Interviewer: The target is an EexN family lipoprotein from Ignavibacteriota, or possibly one domain of it.

Target sequence: MMRTLFTGLIATILFAGCSDEWSMDETSDFYVKCTDVIGSSYDNSSEACACVRDKYMAEGKTFEEAFETAFASLDNLKKEVEACGATPRK

Starting minibinder: DEVKKLIKDLLKFIKEVVEAIKEDNKAGKPSEEVEELIKTAKQNIFVVGEFLMKLDSKYDKIVHLLYKIVTALAKKNPEKALKLIEEIEELLNN

Predicted structure:
């Protein structure tokens, strides 16, 4: 019963996915790296990191281009996550 | 409650997939069934992880660990996946 619900949930997400150029592994790896780098320094880092990732996907960047852009410097990443709603943690 | 139950049900399914990976590793050859289970687990982890990160920041650490499980499953590393599951379970029980 619970397995059927999980299967149905996945099918729904797959229908809505329009960013086929990023694999599930790449999509999760971007998020993990982003939260590894700024998660201790920022509140709302989880949502902000997903927002940055999703923005780059919508811009048509490949994972490699997005990764290089976001992680080129800490200052770049901080700007991106702040634009996506992250706030410095006290 | 409902979010905690969702996470626990996901972890139960991942544990079943981990056991299937252990059997393939022991046999020394991949099976199509296990590869499909891995794909399904990664899809479920992604759906739940995206939901949790938008729901509340208190789930941020759990989402991070769930996505590390995606990597562990992709590498067919059941020991790492189980350790990550245990870390999540400890967070849920505190």
């Amino acid at each position: 019963m619970m397995r059927t619900l999980f299967t149905g949930l996945i099918a729904t997400i797959l229908f809505a996915g329009c960013s086929d150029e990023w694999s599930m592994d790449e999509t999760s790896d971007f998020y993990v790296k982003c939260t590894d780098v700024i998660g201790s320094s920022y509140d709302n880092s989880s949502e902000a990191c997903a927002c940055v990732r999703d923005k780059y996907m919508a811009e048509g960047k490949t994972f490699e281009e997005a990764f290089e852009t976001a992680f080129a410097s800490l200052d770049n990443l901080k700007k991106e996550v702040e634009a996506c709603g992250a706030t410095p943690r006290k | 409650d409902e979010v905690k139950k969702l996470i626990k049900d996901l972890l139960k399914f991942i544990k079943e997939v981990v056991e299937a990976i252990k059997e393939d590793n022991k046999a020394g050859k991949p099976s199509e069934e296990v590869e499909e289970l891995i794909k399904t687990a990664k899809q479920n982890i992604f759906v739940v992880g995206e939901f949790l990160m938008k729901l509340d920041s208190k789930y941020d650490k759990i989402v991070h660990l769930l996505y590390k499980i995606v990597t562990a499953l992709a590498k067919k590393n059941p020991e790492k996946a189980l350790k990550l599951i245990e870390e999540i379970e400890e967070l849920l029980n505190n």

Designer: All the structures and outcomes here are computed predictions, and none has been checked by experiment.

Interviewer: The first trial is Q43L, in the binder's second helix. What happens?

Designer: Predicted binding is about unchanged. Neither the starting design nor the variant has a reliable placement on the target, so trading a polar amide for a hydrophobic side chain leaves no contacts to compare. The starting design remains the baseline.

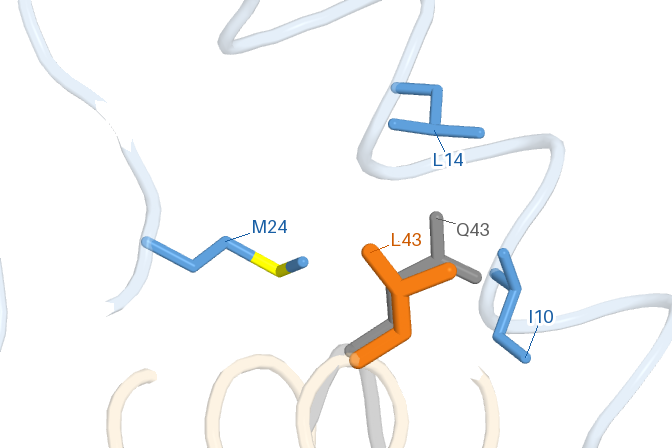
Q43L near target I10, L14 and M24, with the old side chain in gray, the new one in orange and the target's residues in blue. Here and below, any dashes link polar atoms that lie close in one sampled model; the discussion ignores those that don't recur across predictions.

Interviewer: What about H64K, in the third helix?

Designer: It is predicted to be harmless, but no help either. With a long, positively charged lysine in place of the ring, the binder still has no dependable position. Histidine stays.

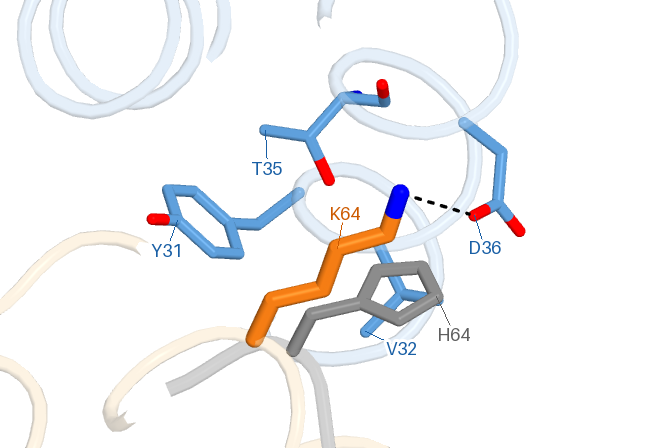
H64K with target Y31, V32, T35 and D36.

Interviewer: And H64Q, at the same position?

Designer: That replacement is predicted to improve binding, and it becomes the baseline. The binder now has a defined pose, with Q64 hydrogen bonding to the target's T35 and D36. Glutamine's amide can both donate and accept hydrogen bonds, and its reach and geometry probably suit this hydroxyl and carboxylate better than histidine's or lysine's.

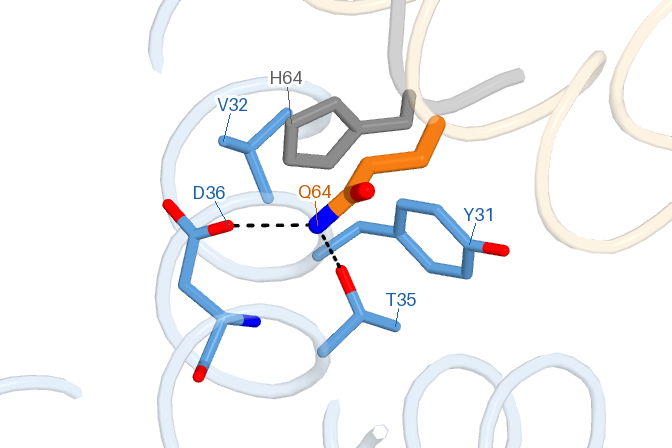
H64Q beside target Y31, V32, T35 and D36.

Interviewer: How do F46Y and E50V in helix 2 fare together with Y67F in helix 3?

Designer: They come out far behind in the prediction, with no trustworthy pose left. In the baseline, F46 rests against target T27, and Y67 against target S28 and Y31. E50 forms a salt bridge with target R53, though it also lies near the like-charged target D54. Valine cannot make that bridge, and the other replacements add and remove a hydroxyl on contacting rings. Any of them could be responsible.

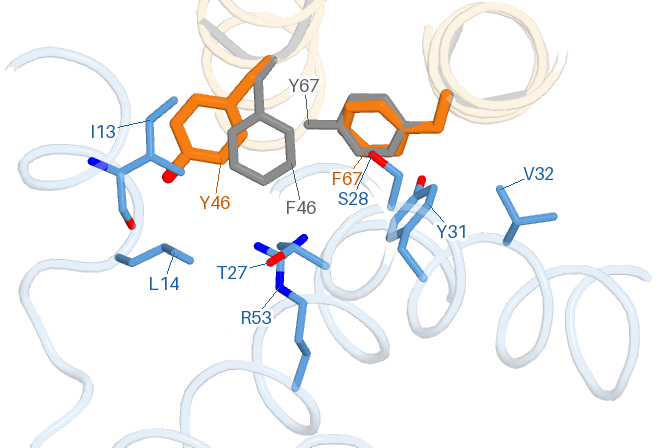
F46Y and Y67F laid onto the earlier pose, with target residues including T27, S28, Y31 and R53.

Interviewer: What does K42R do in helix 2?

Designer: It is predicted to impair binding. K42 lies against the target's M24 and forms a salt bridge with its D25, whereas the arginine variant has no settled placement. The positive charge is preserved, so the bulkier tip may be the difficulty, though the contacts don't establish that.

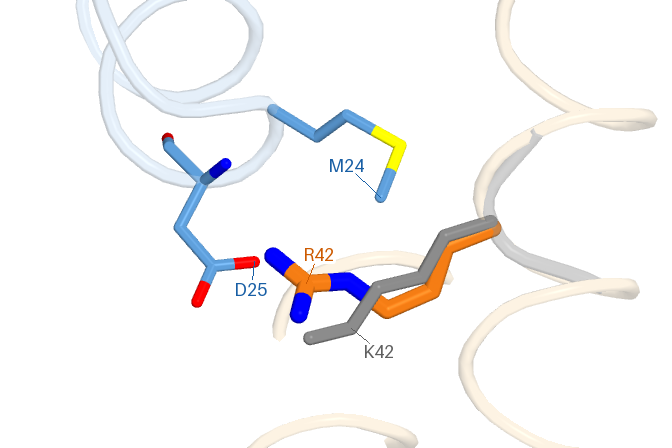
K42R overlaid on the earlier pose, near target M24 and D25.

Interviewer: Next is Y67L, alone.

Designer: The variant is predicted to bind far worse. Tyrosine's contacts with target S28 and Y31 give way to an uncertain pose. Leucine is hydrophobic but has neither a flat ring nor a polar group, which suggests that nonpolar bulk is not enough here.

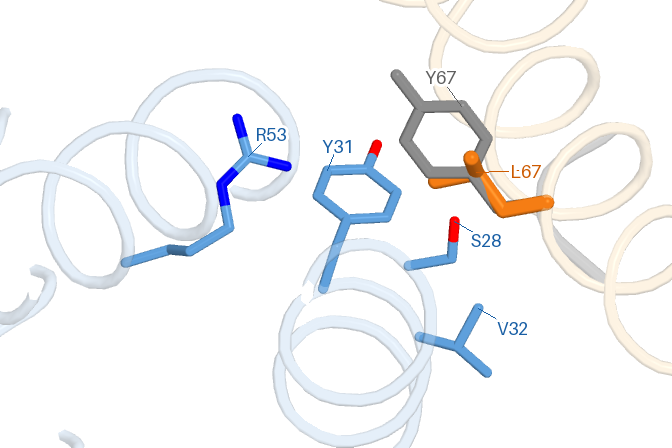
Y67L placed on the earlier pose, with target S28, Y31, V32 and R53.

Interviewer: Suppose K42L is paired with F46M?

Designer: The pair comes out behind in the prediction, and the binder's position becomes unclear. Leucine cannot keep lysine's salt bridge to target D25, and flexible methionine replaces the rigid ring that touches target T27. Their effects can't be separated, and neither is kept.

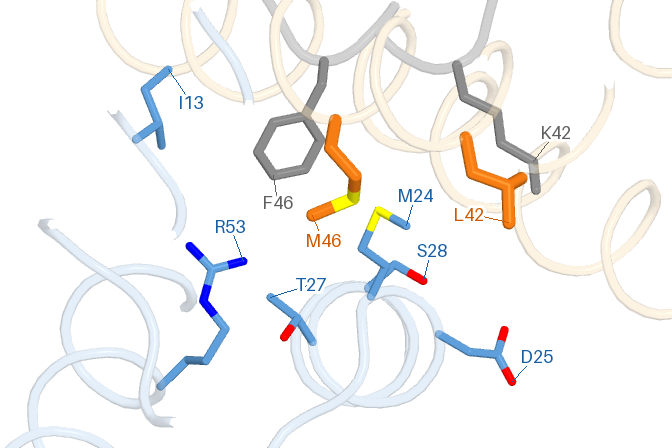
F46M and K42L, with target residues including M24, D25 and T27.

Interviewer: And E50D with Q64K?

Designer: That combination is predicted to be very harmful. No reliable pose remains. Aspartate keeps the charge that pairs with target R53 but has less reach, while lysine removes the amide bonded to target T35 and D36. The earlier lysine at 64 also lacks a defined pose, so I suspect that replacement, without clearing E50D.

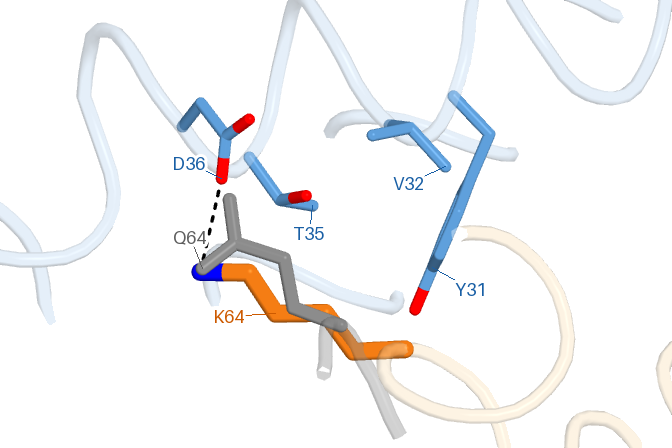
Q64K near target Y31, V32, T35 and D36.

Interviewer: Farther along helix 3, what comes of A74S?

Designer: It comes out ahead in the prediction and joins Q64 in the baseline. Alanine only grazes the target's D25, while serine hydrogen bonds to it. A hydroxyl is a natural partner for that acidic residue and adds little bulk, which may explain the gain. The binder's V70 also comes to touch target D25, though its K68 loses a salt bridge to target D36.

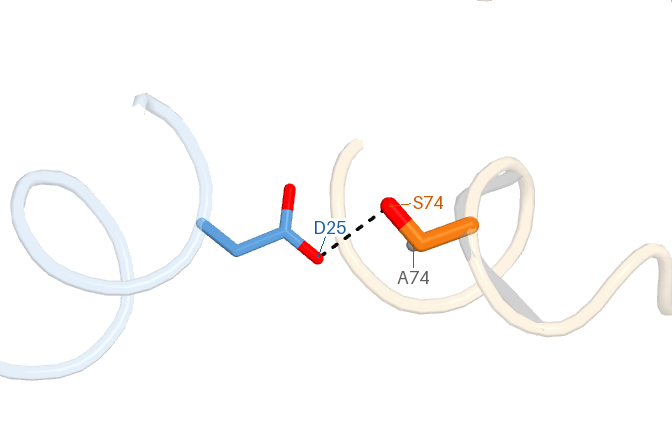
A74S beside target D25, with the old binder laid onto the new pose.

Interviewer: What about F13H in helix 1, along with K42M and Q64D?

Designer: Together they are predicted to impair binding severely, leaving the placement unresolved. F13 has no lasting target contact, so histidine there might act through the binder's own fold. Methionine gives up the salt bridge to target D25, and aspartate at 64 would bring a negative charge toward target D36. Repulsion is plausible, but this trial doesn't isolate it.

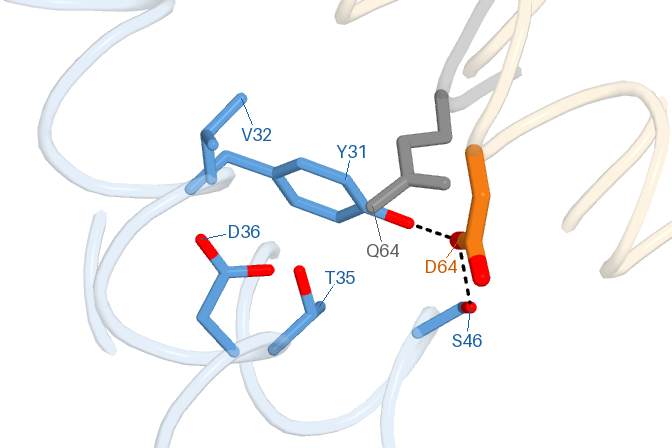
Q64D with target Y31, V32, T35, D36 and S46.

Interviewer: The next trial combines L10Q, in helix 1, with K42R and F46L.

Designer: This design is predicted to bind worse, although it keeps a pose. Position 10 makes no consistent target contact either way. R42 retains lysine's contacts with target M24 and D25, so arginine can fit. Position 46 switches from target T27 to M24, and the binder's V70 loses touch with target D25. These contacts don't clearly explain the decline.

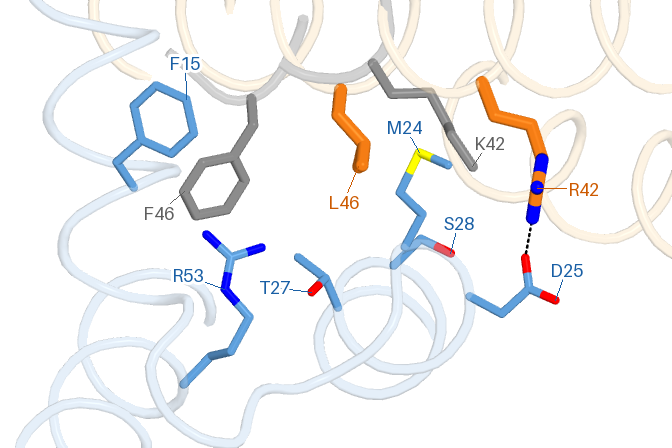
F46L and K42R, with target residues including M24, D25, T27 and S28.

Interviewer: How about Q43F, V63L and Y67L?

Designer: They fall far behind in the prediction, and the pose is no longer credible. In the baseline, Q43 touches target M24, V63 touches target Y31, and Y67 meets both target S28 and Y31. Larger side chains at 43 and 63 could crowd the interface, but Y67L alone is already predicted to be very harmful, so we learn little about the other two.

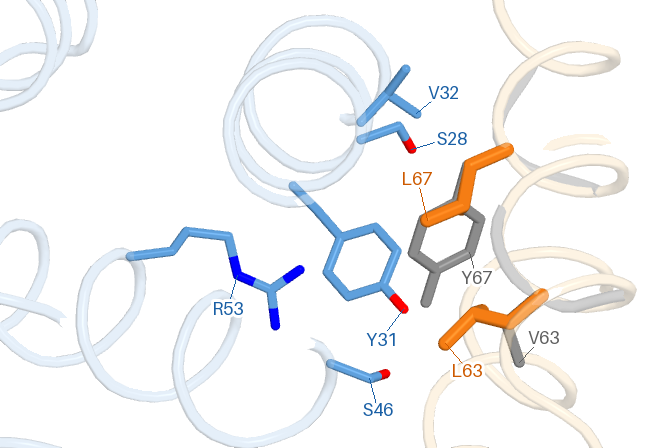
Y67L and V63L superposed on the earlier pose, near target S28, Y31, V32, S46 and R53.

Interviewer: What happens with K42M and Y67H?

Designer: They are predicted to improve binding greatly, and both enter the baseline. H67 keeps tyrosine's packing on target S28 and Y31 and adds a hydrogen bond to S28. Its smaller ring seems to offer both a flat face and a well-placed nitrogen. M42 gives up the salt bridge to target D25 but stays against target M24, a good match for a nonpolar chain. Neither replacement is tried alone, so the credit stays with the pair.

Elsewhere, the binder's M53 gains contact with target E47, and its E50 is no longer close to the like-charged target D54. Binder D60 loses a hydrogen bond to target S46, and binder S74 now simply rests on target D25, so those bonds appear dispensable.

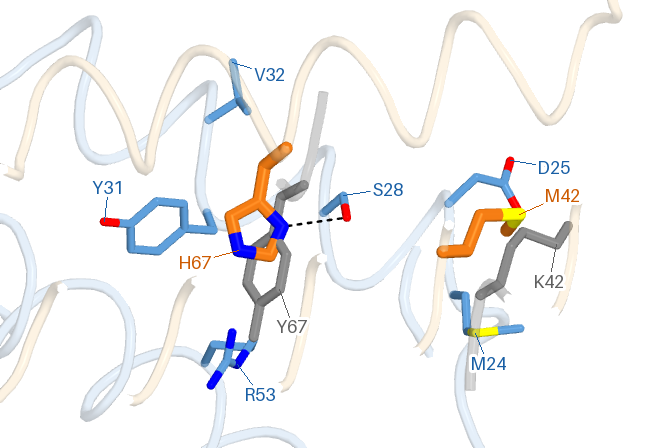
Y67H and K42M, with target residues including M24, D25, S28 and Y31.

Interviewer: What about Q43N and M53V, both in helix 2?

Designer: These replacements are predicted to be harmful, and the pose shifts. M53 spans the target's S46, E47 and A50, but the shorter valine misses A50. Q43 only brushes target A11 and M24, while N43 settles against target I10. Binder D60 regains its hydrogen bond to target S46, yet that isn't enough. Lost reach at 53 is one possible cause.

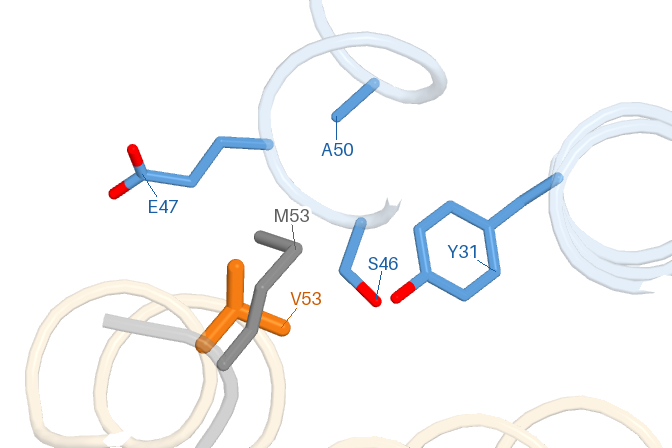
M53V with target Y31, S46, E47 and A50.

Interviewer: And F46L with V70E and T71S?

Designer: That variant is predicted to bind much worse, with no dependable placement. In the baseline, F46 contacts target M24 and T27, V70 sits on target S28, and T71 hydrogen bonds to target D29. Glutamate at 70 would put a negative charge near the target's acidic D25 and D29, while serine keeps threonine's hydroxyl but loses its methyl. The charge is my main suspect, though it is never tried alone.

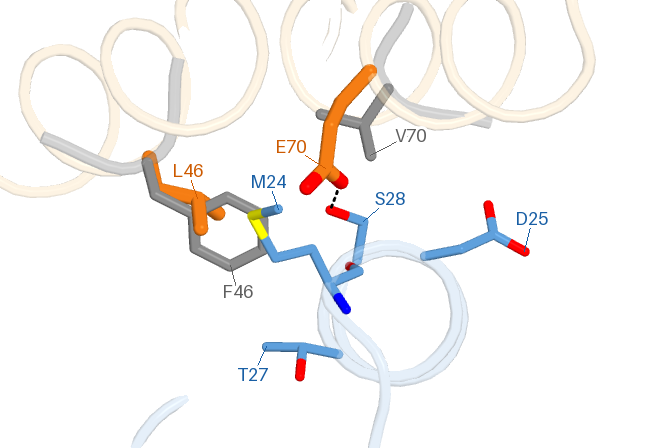
F46L and V70E near target M24, D25, T27 and S28.

Interviewer: What does H67V do by itself?

Designer: It comes out far behind in the prediction, and the pose becomes uncertain. Valine's side chain cannot make histidine's hydrogen bond to target S28, and it offers no ring to lay against target Y31. As with leucine, an aliphatic group seems a poor fit.

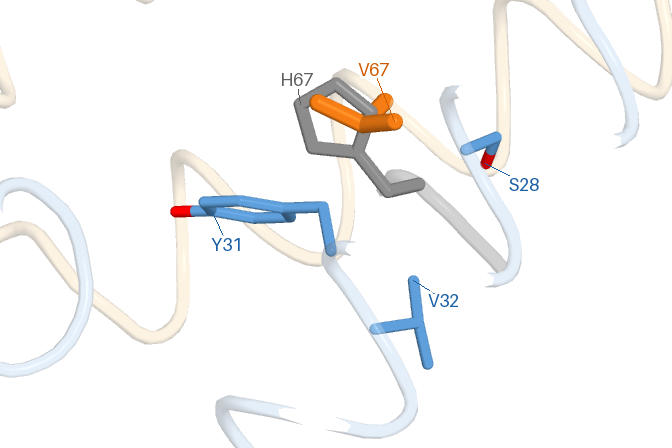
H67V beside target S28, Y31 and V32.

Interviewer: And H67F together with S74G?

Designer: The pair is predicted to impair binding sharply, though a pose survives. Phenylalanine still lies against target S28 and Y31 but lacks the hydrogen bond. Glycine hardly reaches target D25 and may loosen the helix, and binder Q64 loses contact with target V32. This suggests that a ring alone falls short at 67, but S74G may share the blame.

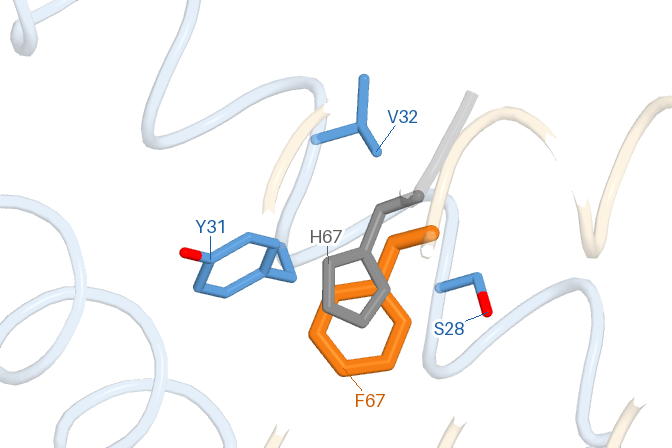
H67F with target S28, Y31 and V32.

Interviewer: What about K8E in helix 1, with F46L and G49A in helix 2?

Designer: They are predicted to be helpful, and all three are carried forward. L46 keeps phenylalanine's contact with target M24 but lets go of T27. Positions 8 and 49 have no persistent target contact before or after, though alanine may steady the helix better than glycine. Binder Q43 now packs against target M24, and binder D60 hydrogen bonds to target S46. Meanwhile, binder E50 loses its salt bridge to target R53, and binder Q64 its contact with target V32. F46L also appears in variants predicted to bind worse, so no single replacement can claim the gain.

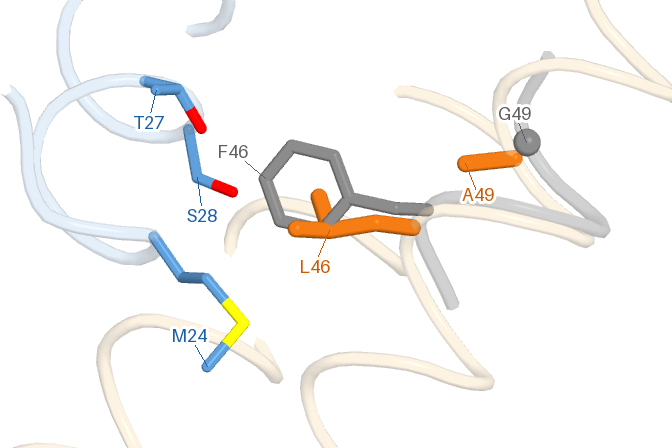
F46L and G49A, with target M24, T27 and S28.

Interviewer: Which design is best overall?

Designer: That last one, which carries K8E, K42M, F46L, G49A, H64Q, Y67H and A74S. It is predicted to bind far better than the start, with a confidently modelled interface.

Final sequence: DEVKKLIEDLLKFIKEVVEAIKEDNKAGKPSEEVEELIKTAMQNILVVAEFLMKLDSKYDKIVQLLHKIVTALSKKNPEKALKLIEEIEELLNN

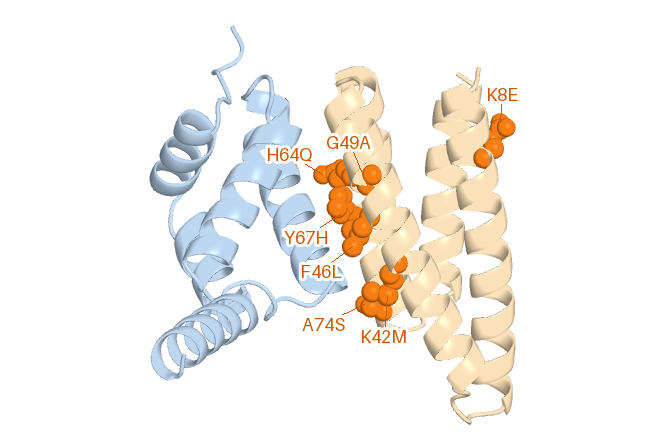
The whole final complex, with the target in pale blue, the binder in pale orange and the side chains that differ from the start as orange spheres.

Interviewer: So what does this target want from a binder?

Designer: The predictions favor mostly nonpolar packing from helix 2 and neutral hydrogen-bonding groups from helix 3. The binder's M42, Q43, L46 and V70 gather around target M24. Its long M53 covers target Y31, S46, E47 and A50, while its V63 meets target Y31 and its K68 rests on target V32.

The best-supported choices are glutamine at 64, bonding to target T35 and D36, and histidine at 67, whose polar ring bonds to target S28 and lies against Y31. A small hydroxyl side chain is favored at 74, beside target D25. Binder T71 and D60 add hydrogen bonds to target D29 and S46, respectively. The salt bridges from 42, 50 and 68 appear optional.

Above all, the predictions argue against leucine or valine at 67. Less certainly, since the evidence comes mostly from combined replacements, they disfavor phenylalanine at 67, charge at 64, an acid at 70, a shorter side chain at 53 and glycine at 74.